A minibinder against riboflavin kinase

The binder covers a patch of strands, loops and a short helix in the amino-terminal part of riboflavin kinase from Candidatus Roizmanbacteria. This surface mixes aromatic and other nonpolar side chains with positive charges and accessible backbone groups.

Target sequence: MRNNFKYRGKVLTGEKAGRTIGFPTVNLSPHLVPKTLTQGVYAARVEYKNKKYMGALYYGPRLVKNEKKAVLEIYIIDFNQEIYGEWISFDIVRFIRGIKNFDSMDLLKKQITIDIADIKKIST

Starting binder, 75 residues: NKELKKELKKIIKTLEPILDVLQSIYHALVEEVQEVAAEDDDEDNPLLKAFGILTTNLPDTEKKIKKYEKELAAA

Co-folded model of the target and the binder:
């Protein structure tokens, strides 16, 4: 596996909307990934201080923003540290789903829970 | 069949060093790219444009290597 390319970036400060619904995310520059990357949710492998995690990577527009630029965020599974200003590495394993609009926070939370369950089924 | 295996090995041998160089450039530039983007996320900035080309070509090159490795194993 060590022949696979890994993305790398410094964790940025960002919006805390995921924290509000119980899924805090790390925010990254969208410049770290190809502009041609299909927008959506991906399974990702994350490495931080030589420890490995699975994560849900979001690449796409902010739900309530006027901006057309994509944002890049990762919810790291079983991870509860604040690491602003620190470096992580990750690769993109599998496309999970495309961008969805949600009529309520409850529906959003349900979908994220499903996404995490799907990601946990993927071996490294 | 023997010629196919030889050609596939040659292609892989050519692409692997290219991928290594592209990865090294990515890692050498990524911190500055993030600093530049934080100050002025201008699509016309030469560093951001160059890095965008790099991030597009890295996964494409890796995919080609994996494709040829799979074909070699099947040959």

At the start, binder helix 1 lies across target Phe5, Tyr7, Arg8, Lys10 and Trp87. The connecting loop reaches target His31 and Lys69, and helix 2 runs past target His31, Pro34, Phe5 and Asn4. All structures here are predicted, and the binding outcomes are computed from them rather than measured. Each design mutates the running best, initially the starting binder.

1. Predicted binding to the target under Asp41 to Glu and Glu62 to Asp is severely impaired. In the binder loop, Glu41 keeps the salt bridge to target Lys69 but loses the hydrogen bond to target His31. On helix 2, Glu62 rests against target Asn4 and Phe5 and hydrogen-bonds to the Phe5 backbone, whereas the shorter Asp62 pairs with target Arg2 instead. Binder Tyr26 also loses its hold on target Arg8, and new contacts elsewhere apparently fail to compensate. Both mutations conserve charge, which suggests that reach matters at one or both positions.

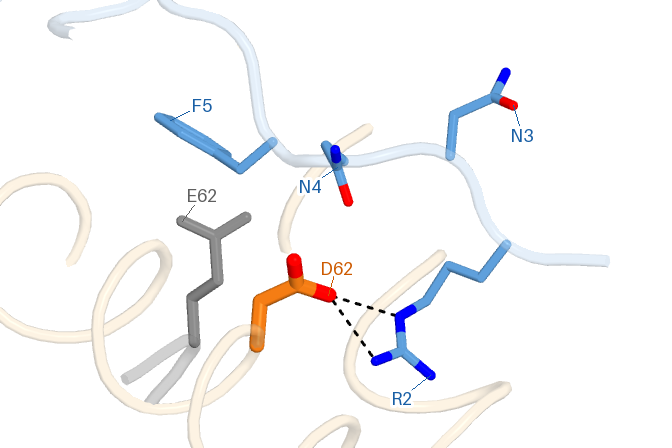
Binder Glu62 to Asp beside target Arg2, Asn3, Asn4 and Phe5, with the old side chain gray, the new one orange and target residues blue. Only one of the repeated predictions is pictured each time, with dashes for its possible hydrogen bonds; only those that persist from model to model count as bonds in the text.

2. Computed affinity following Thr56 to Ile turns out higher. Thr56, on helix 2, only grazes target Pro34 and Thr36, while isoleucine settles against Pro34. A larger, wholly nonpolar side chain plausibly covers the proline ring better. Binder Ala37 also gains packing against target His31 as binder Phe51 loses it. This design becomes the running best.

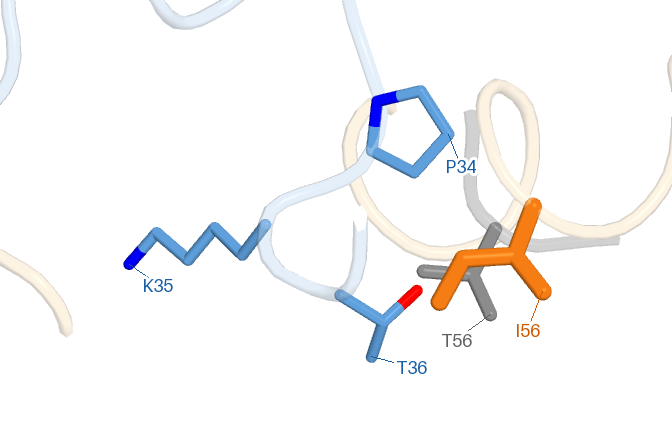
Binder Thr56 to Ile beside target Pro34, Lys35 and Thr36.

3. According to the structural model, combining Gln23 to Lys with His27 to Tyr increases binding. On helix 1, Lys23 retains contact with target Phe5 and adds a hydrogen bond to the backbone of target Asn3. Tyr27, like the histidine, lies against target Arg8 and hydrogen-bonds to the backbone of target Lys6, but its larger ring also reaches Phe5. Either addition could explain the gain, and both mutations are carried forward.

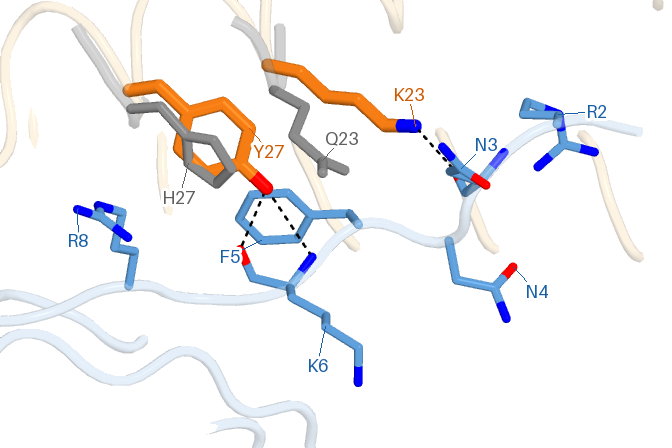
Binder Gln23 to Lys and His27 to Tyr with target Asn3, Phe5, Lys6 and Arg8.

4. Within the binder, the Glu16 to Asp change does not appreciably alter predicted affinity. Both acids form a salt bridge from helix 1 to target Arg2, whose flexible side chain probably accommodates the shorter partner. Design 3 remains the running best.

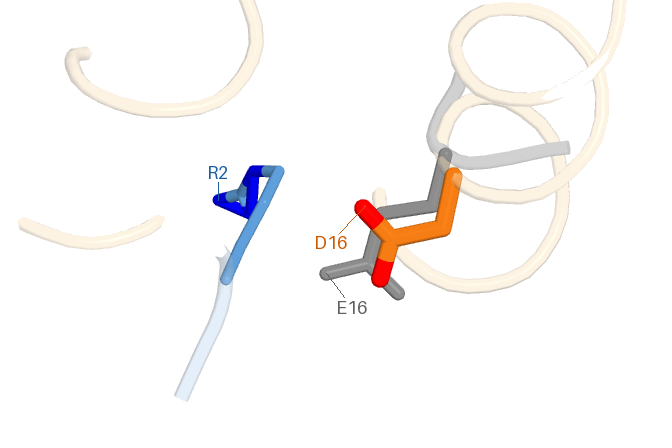
Binder Glu16 to Asp beside target Arg2.

5. Under Gly52 to Ala, the interface is expected to stay about as strong. Glycine makes no persistent target contact from this part of helix 2, while the added methyl group meets target Lys35. Binder Ile56 gains contact with target Thr36, but binder Tyr26 loses its hydrogen bond to the backbone of target Arg8. These changes may offset each other, and the mutation is not retained.

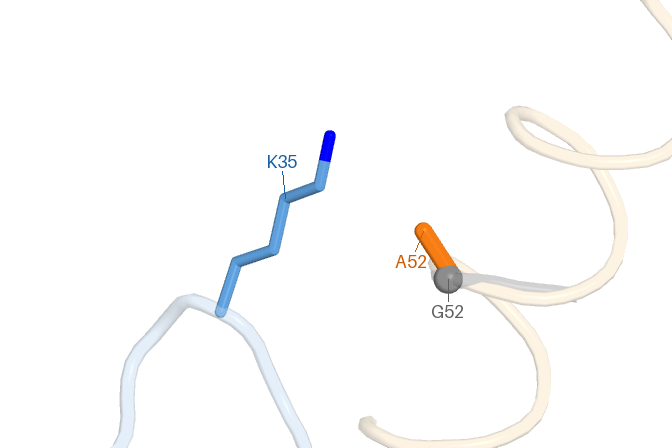
Binder Gly52 to Ala beside target Lys35.

6. The next design carries Leu22 to Phe and Tyr27 to Phe, and its modelled affinity worsens. Position 22 on helix 1 makes no lasting target contact with either side chain. Phe27 still lies against target Phe5 and Arg8 but, lacking a hydroxyl, cannot hydrogen-bond to the backbone of target Lys6. The bond from binder Lys23 to target Asn3 also disappears, although binder Ile56 gains contact with target Thr36.

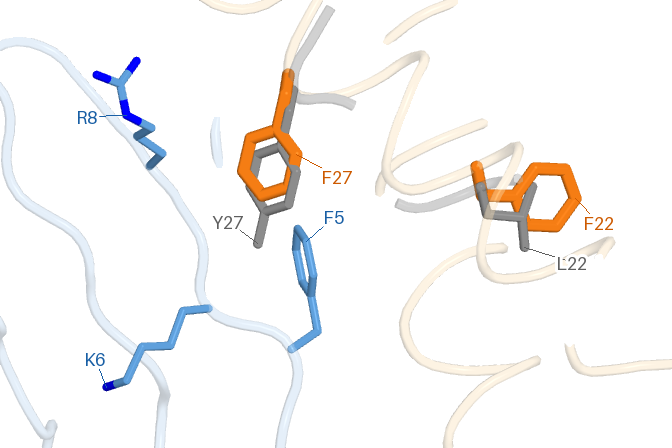
Binder Leu22 to Phe and Tyr27 to Phe with target Phe5, Lys6 and Arg8.

7. Predicted binding under Tyr27 to Phe alone is impaired. The contacts change as in design 6, so the mutation at position 22 is not needed to explain that result. Because the ring keeps its packing, the likely cost is the missing hydroxyl and its bond to the backbone of target Lys6.

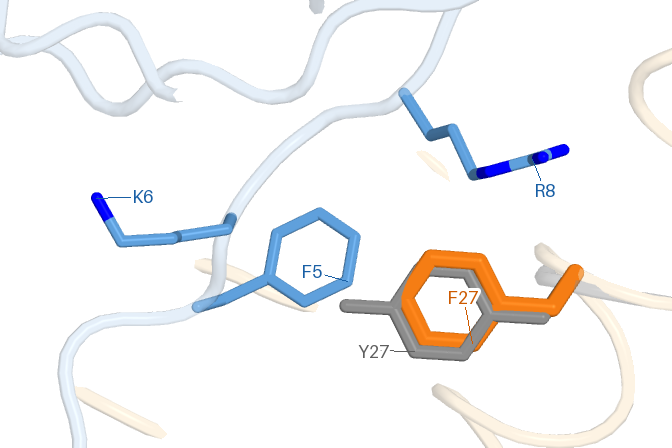
Binder Tyr27 to Phe beside target Phe5, Lys6 and Arg8.

8. Computed affinity following Glu31 to Arg and Phe51 to Glu turns out far lower. In the running best, Glu31 on helix 1 pairs with target Lys10 and leans on target Trp87, while Phe51 on helix 2 brushes target His31 and Leu32. The mutant cannot be placed reliably on the target, so its contacts are unknown. Arginine may repel Lys10, and a charge at position 51 may disturb nonpolar packing, but this design cannot separate the effects.

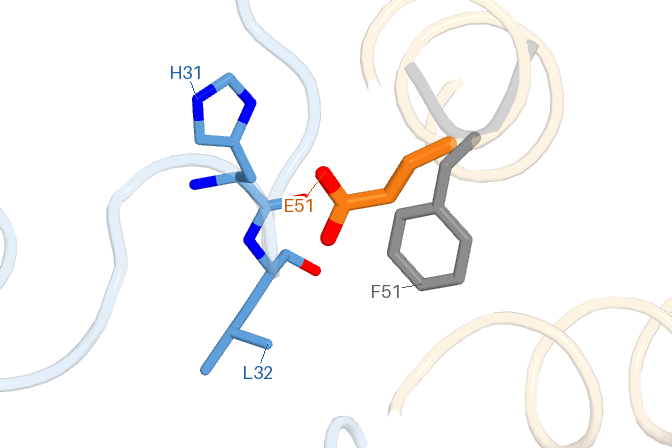
Binder Phe51 to Glu, overlaid on the earlier design's pose, beside target His31 and Leu32.

9. According to the model, Gln34 to Asp together with Glu62 to Val greatly decreases binding. Gln34 on helix 1 nestles among target Gly9, Lys10, Ser29 and Leu32 and hydrogen-bonds to the Lys10 backbone, while binder Glu62 bonds to the backbone of target Phe5. No dependable arrangement emerges for the mutant. Aspartate is shorter and lacks the amide donor, and a valine side chain cannot form hydrogen bonds, so either mutation could remove an anchor.

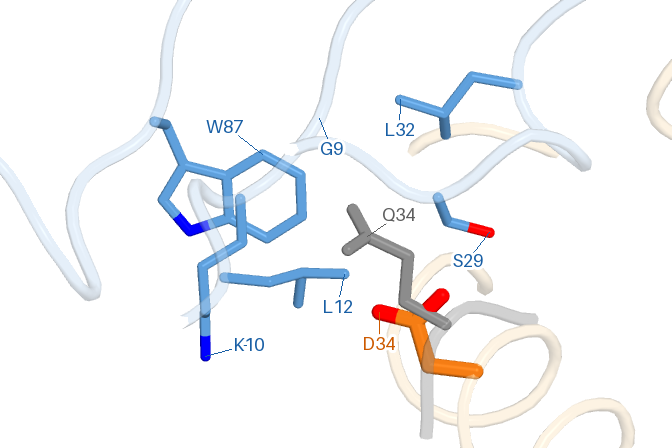
Binder Gln34 to Asp, overlaid on the earlier design's pose, among target Gly9, Lys10, Ser29 and Leu32.

10. Within the binder, the Tyr26 to Val change sharply decreases predicted affinity. From helix 1, Tyr26 contacts target Phe5 and Tyr7 and hydrogen-bonds to the backbones of target Arg8 and Leu32. Valine keeps only the Phe5 contact, and binder Thr55 loses its packing against target Val33. The tyrosine appears to bridge separate stretches of the target, which a short nonpolar side chain cannot do.

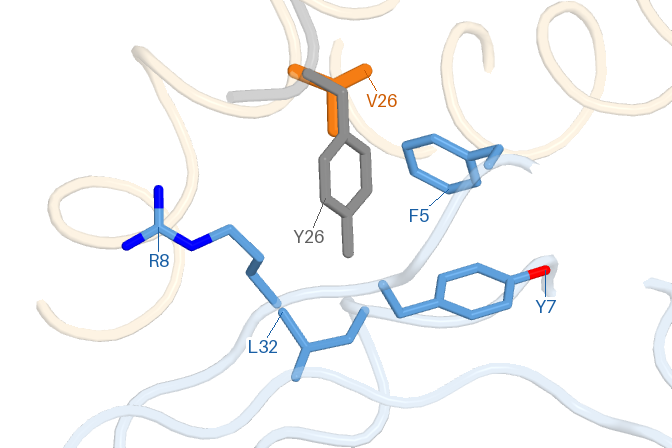
Binder Tyr26 to Val among target Phe5, Tyr7, Arg8 and Leu32.

11. Under Tyr27 to Ile and Glu31 to Ile, the interface is expected to become much weaker. Ile27 only skims target Arg8, giving up the packing against target Phe5 and the bond to the backbone of target Lys6. Ile31 still meets target Trp87 but cannot form the salt bridge to target Lys10. Lost polar contacts and lost aromatic packing may both contribute.

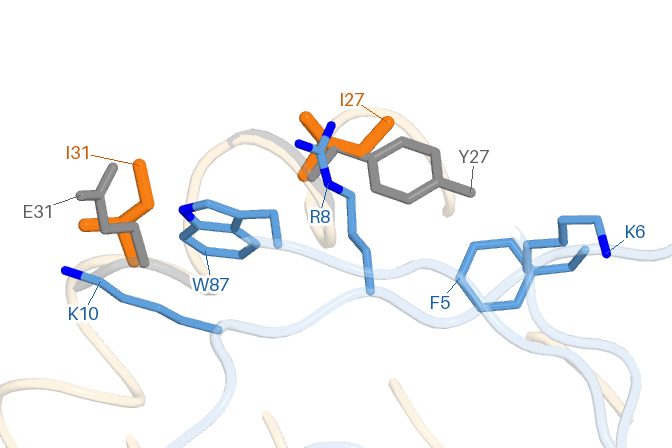
Binder Tyr27 to Ile and Glu31 to Ile with target Phe5, Lys6, Arg8, Lys10 and Trp87.

12. This design introduces Asp41 to Leu, and modelled affinity worsens greatly. The loop aspartate touches and hydrogen-bonds to target His31, whereas leucine meets target Ile92 with the binder in a shifted position. The salt bridges from binder Glu16 to target Arg2 and from binder Glu31 to target Lys10 are lost. The short polar side chain may help hold the whole binder in register.

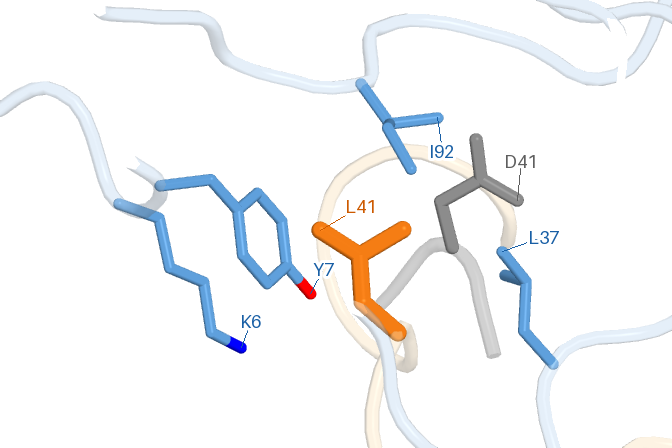
Binder Asp41 to Leu, with the old binder overlaid on the new pose, near target Lys6, Tyr7, Leu37 and Ile92.

13. Predicted binding under Thr55 to Tyr is severely impaired. Thr55 on helix 2 fits against target Val33 and Pro34, and with tyrosine the model finds no trustworthy placement for the binder. The ring is probably too bulky for this close approach.

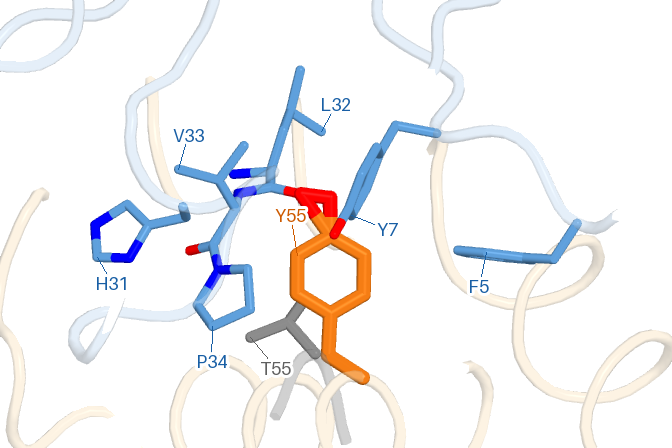
Binder Thr55 to Tyr near target Phe5, Tyr7, Val33 and Pro34.

14. Computed affinity following Val30 to Ser and Thr55 to Tyr turns out far lower. Val30 on helix 1 ordinarily rests on target Trp87, but the mutant's position is again uncertain. Serine would offer that ring less nonpolar surface, yet Tyr55 alone causes a large loss, so the effect of Ser30 remains unknown.

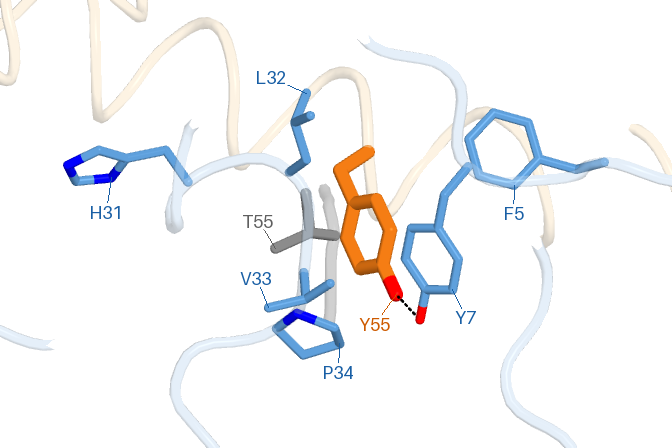
Binder Thr55 to Tyr near target His31, Leu32, Val33 and Pro34.

15. According to the model, Lys66 to Gln with Glu69 to Met decreases binding. Near the end of helix 2, Gln66 preserves the hydrogen bond to target Asn4. Met69 gives up the salt bridge to target Arg2 and finds no stable replacement. That lost charge pair is the more visible explanation, although neither mutation is tested alone. Design 3 is still the running best.

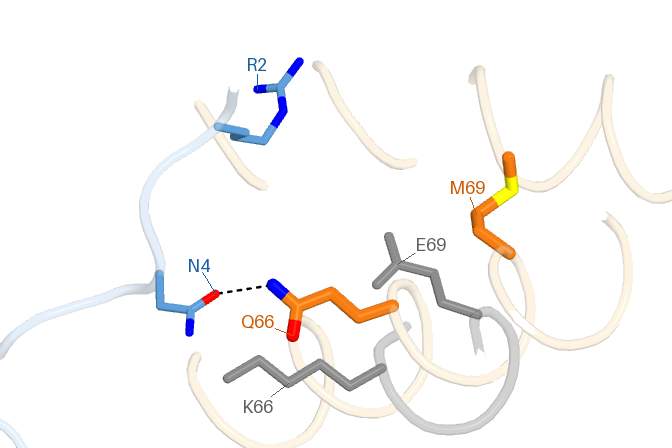
Binder Lys66 to Gln and Glu69 to Met beside target Arg2 and Asn4.

16. Within the binder, the Glu16 to Asp and Pro59 to Ala changes increase predicted affinity. Asp16 keeps the salt bridge to target Arg2, and Ala59, like the proline, makes only glancing contact with target Tyr7 and Pro34. Binder Ile56 gains contact with target Thr36, but binder Lys23, Glu31 and Thr55 lose their links to target Asn3, Lys10 and Val33, respectively. The contacts do not explain the gain. Since Asp16 alone is neutral in design 4, Ala59 or the combination is implicated, perhaps because removing a proline steadies helix 2. Both mutations are kept.

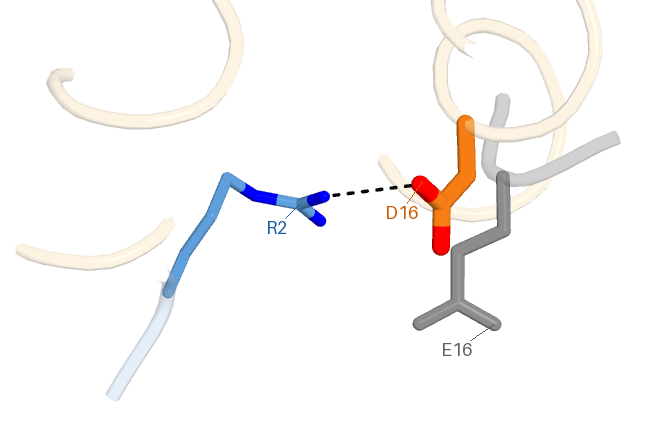
Binder Glu16 to Asp next to target Arg2.

Design 16 is the best overall and is predicted to bind far better than the start. It carries Glu16 to Asp, Gln23 to Lys, His27 to Tyr, Thr56 to Ile and Pro59 to Ala.

Final binder: NKELKKELKKIIKTLDPILDVLKSIYYALVEEVQEVAAEDDDEDNPLLKAFGILTINLADTEKKIKKYEKELAAA

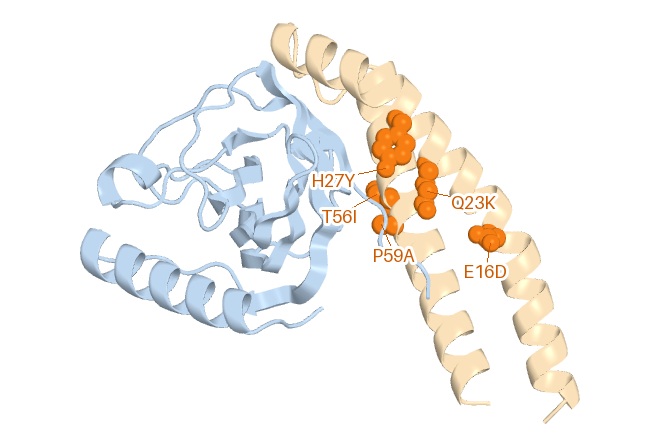
The final complex, with the target pale blue, the binder pale orange and side chains that differ from the start as orange spheres.

The predictions favor a binder that combines close packing with hydrogen bonds to the target backbone. On helix 1, this means tyrosines at positions 26 and 27, with rings against target Phe5 and hydroxyls reaching the backbone. Binder Gln34 and Glu62 appear to act similarly, and binder Val30 and Glu31 cover target Trp87, though none of these is mutated alone. Lys23, favored alongside Tyr27, also lies against target Phe5. The loop is best served by aspartate at 41, near target His31 and Lys69. On helix 2, the predictions favor a compact residue at 55 and a nonpolar one at 56 against target Pro34, and probably alanine over proline at 59. Target Arg2 accepts either acid at binder position 16 and seems to benefit from glutamate at 69. The predictions argue against shrinking Tyr26, removing the hydroxyl of Tyr27, placing leucine at 41 or putting a bulky ring at 55, and they caution that even charge-conserving swaps can cost well-placed hydrogen bonds.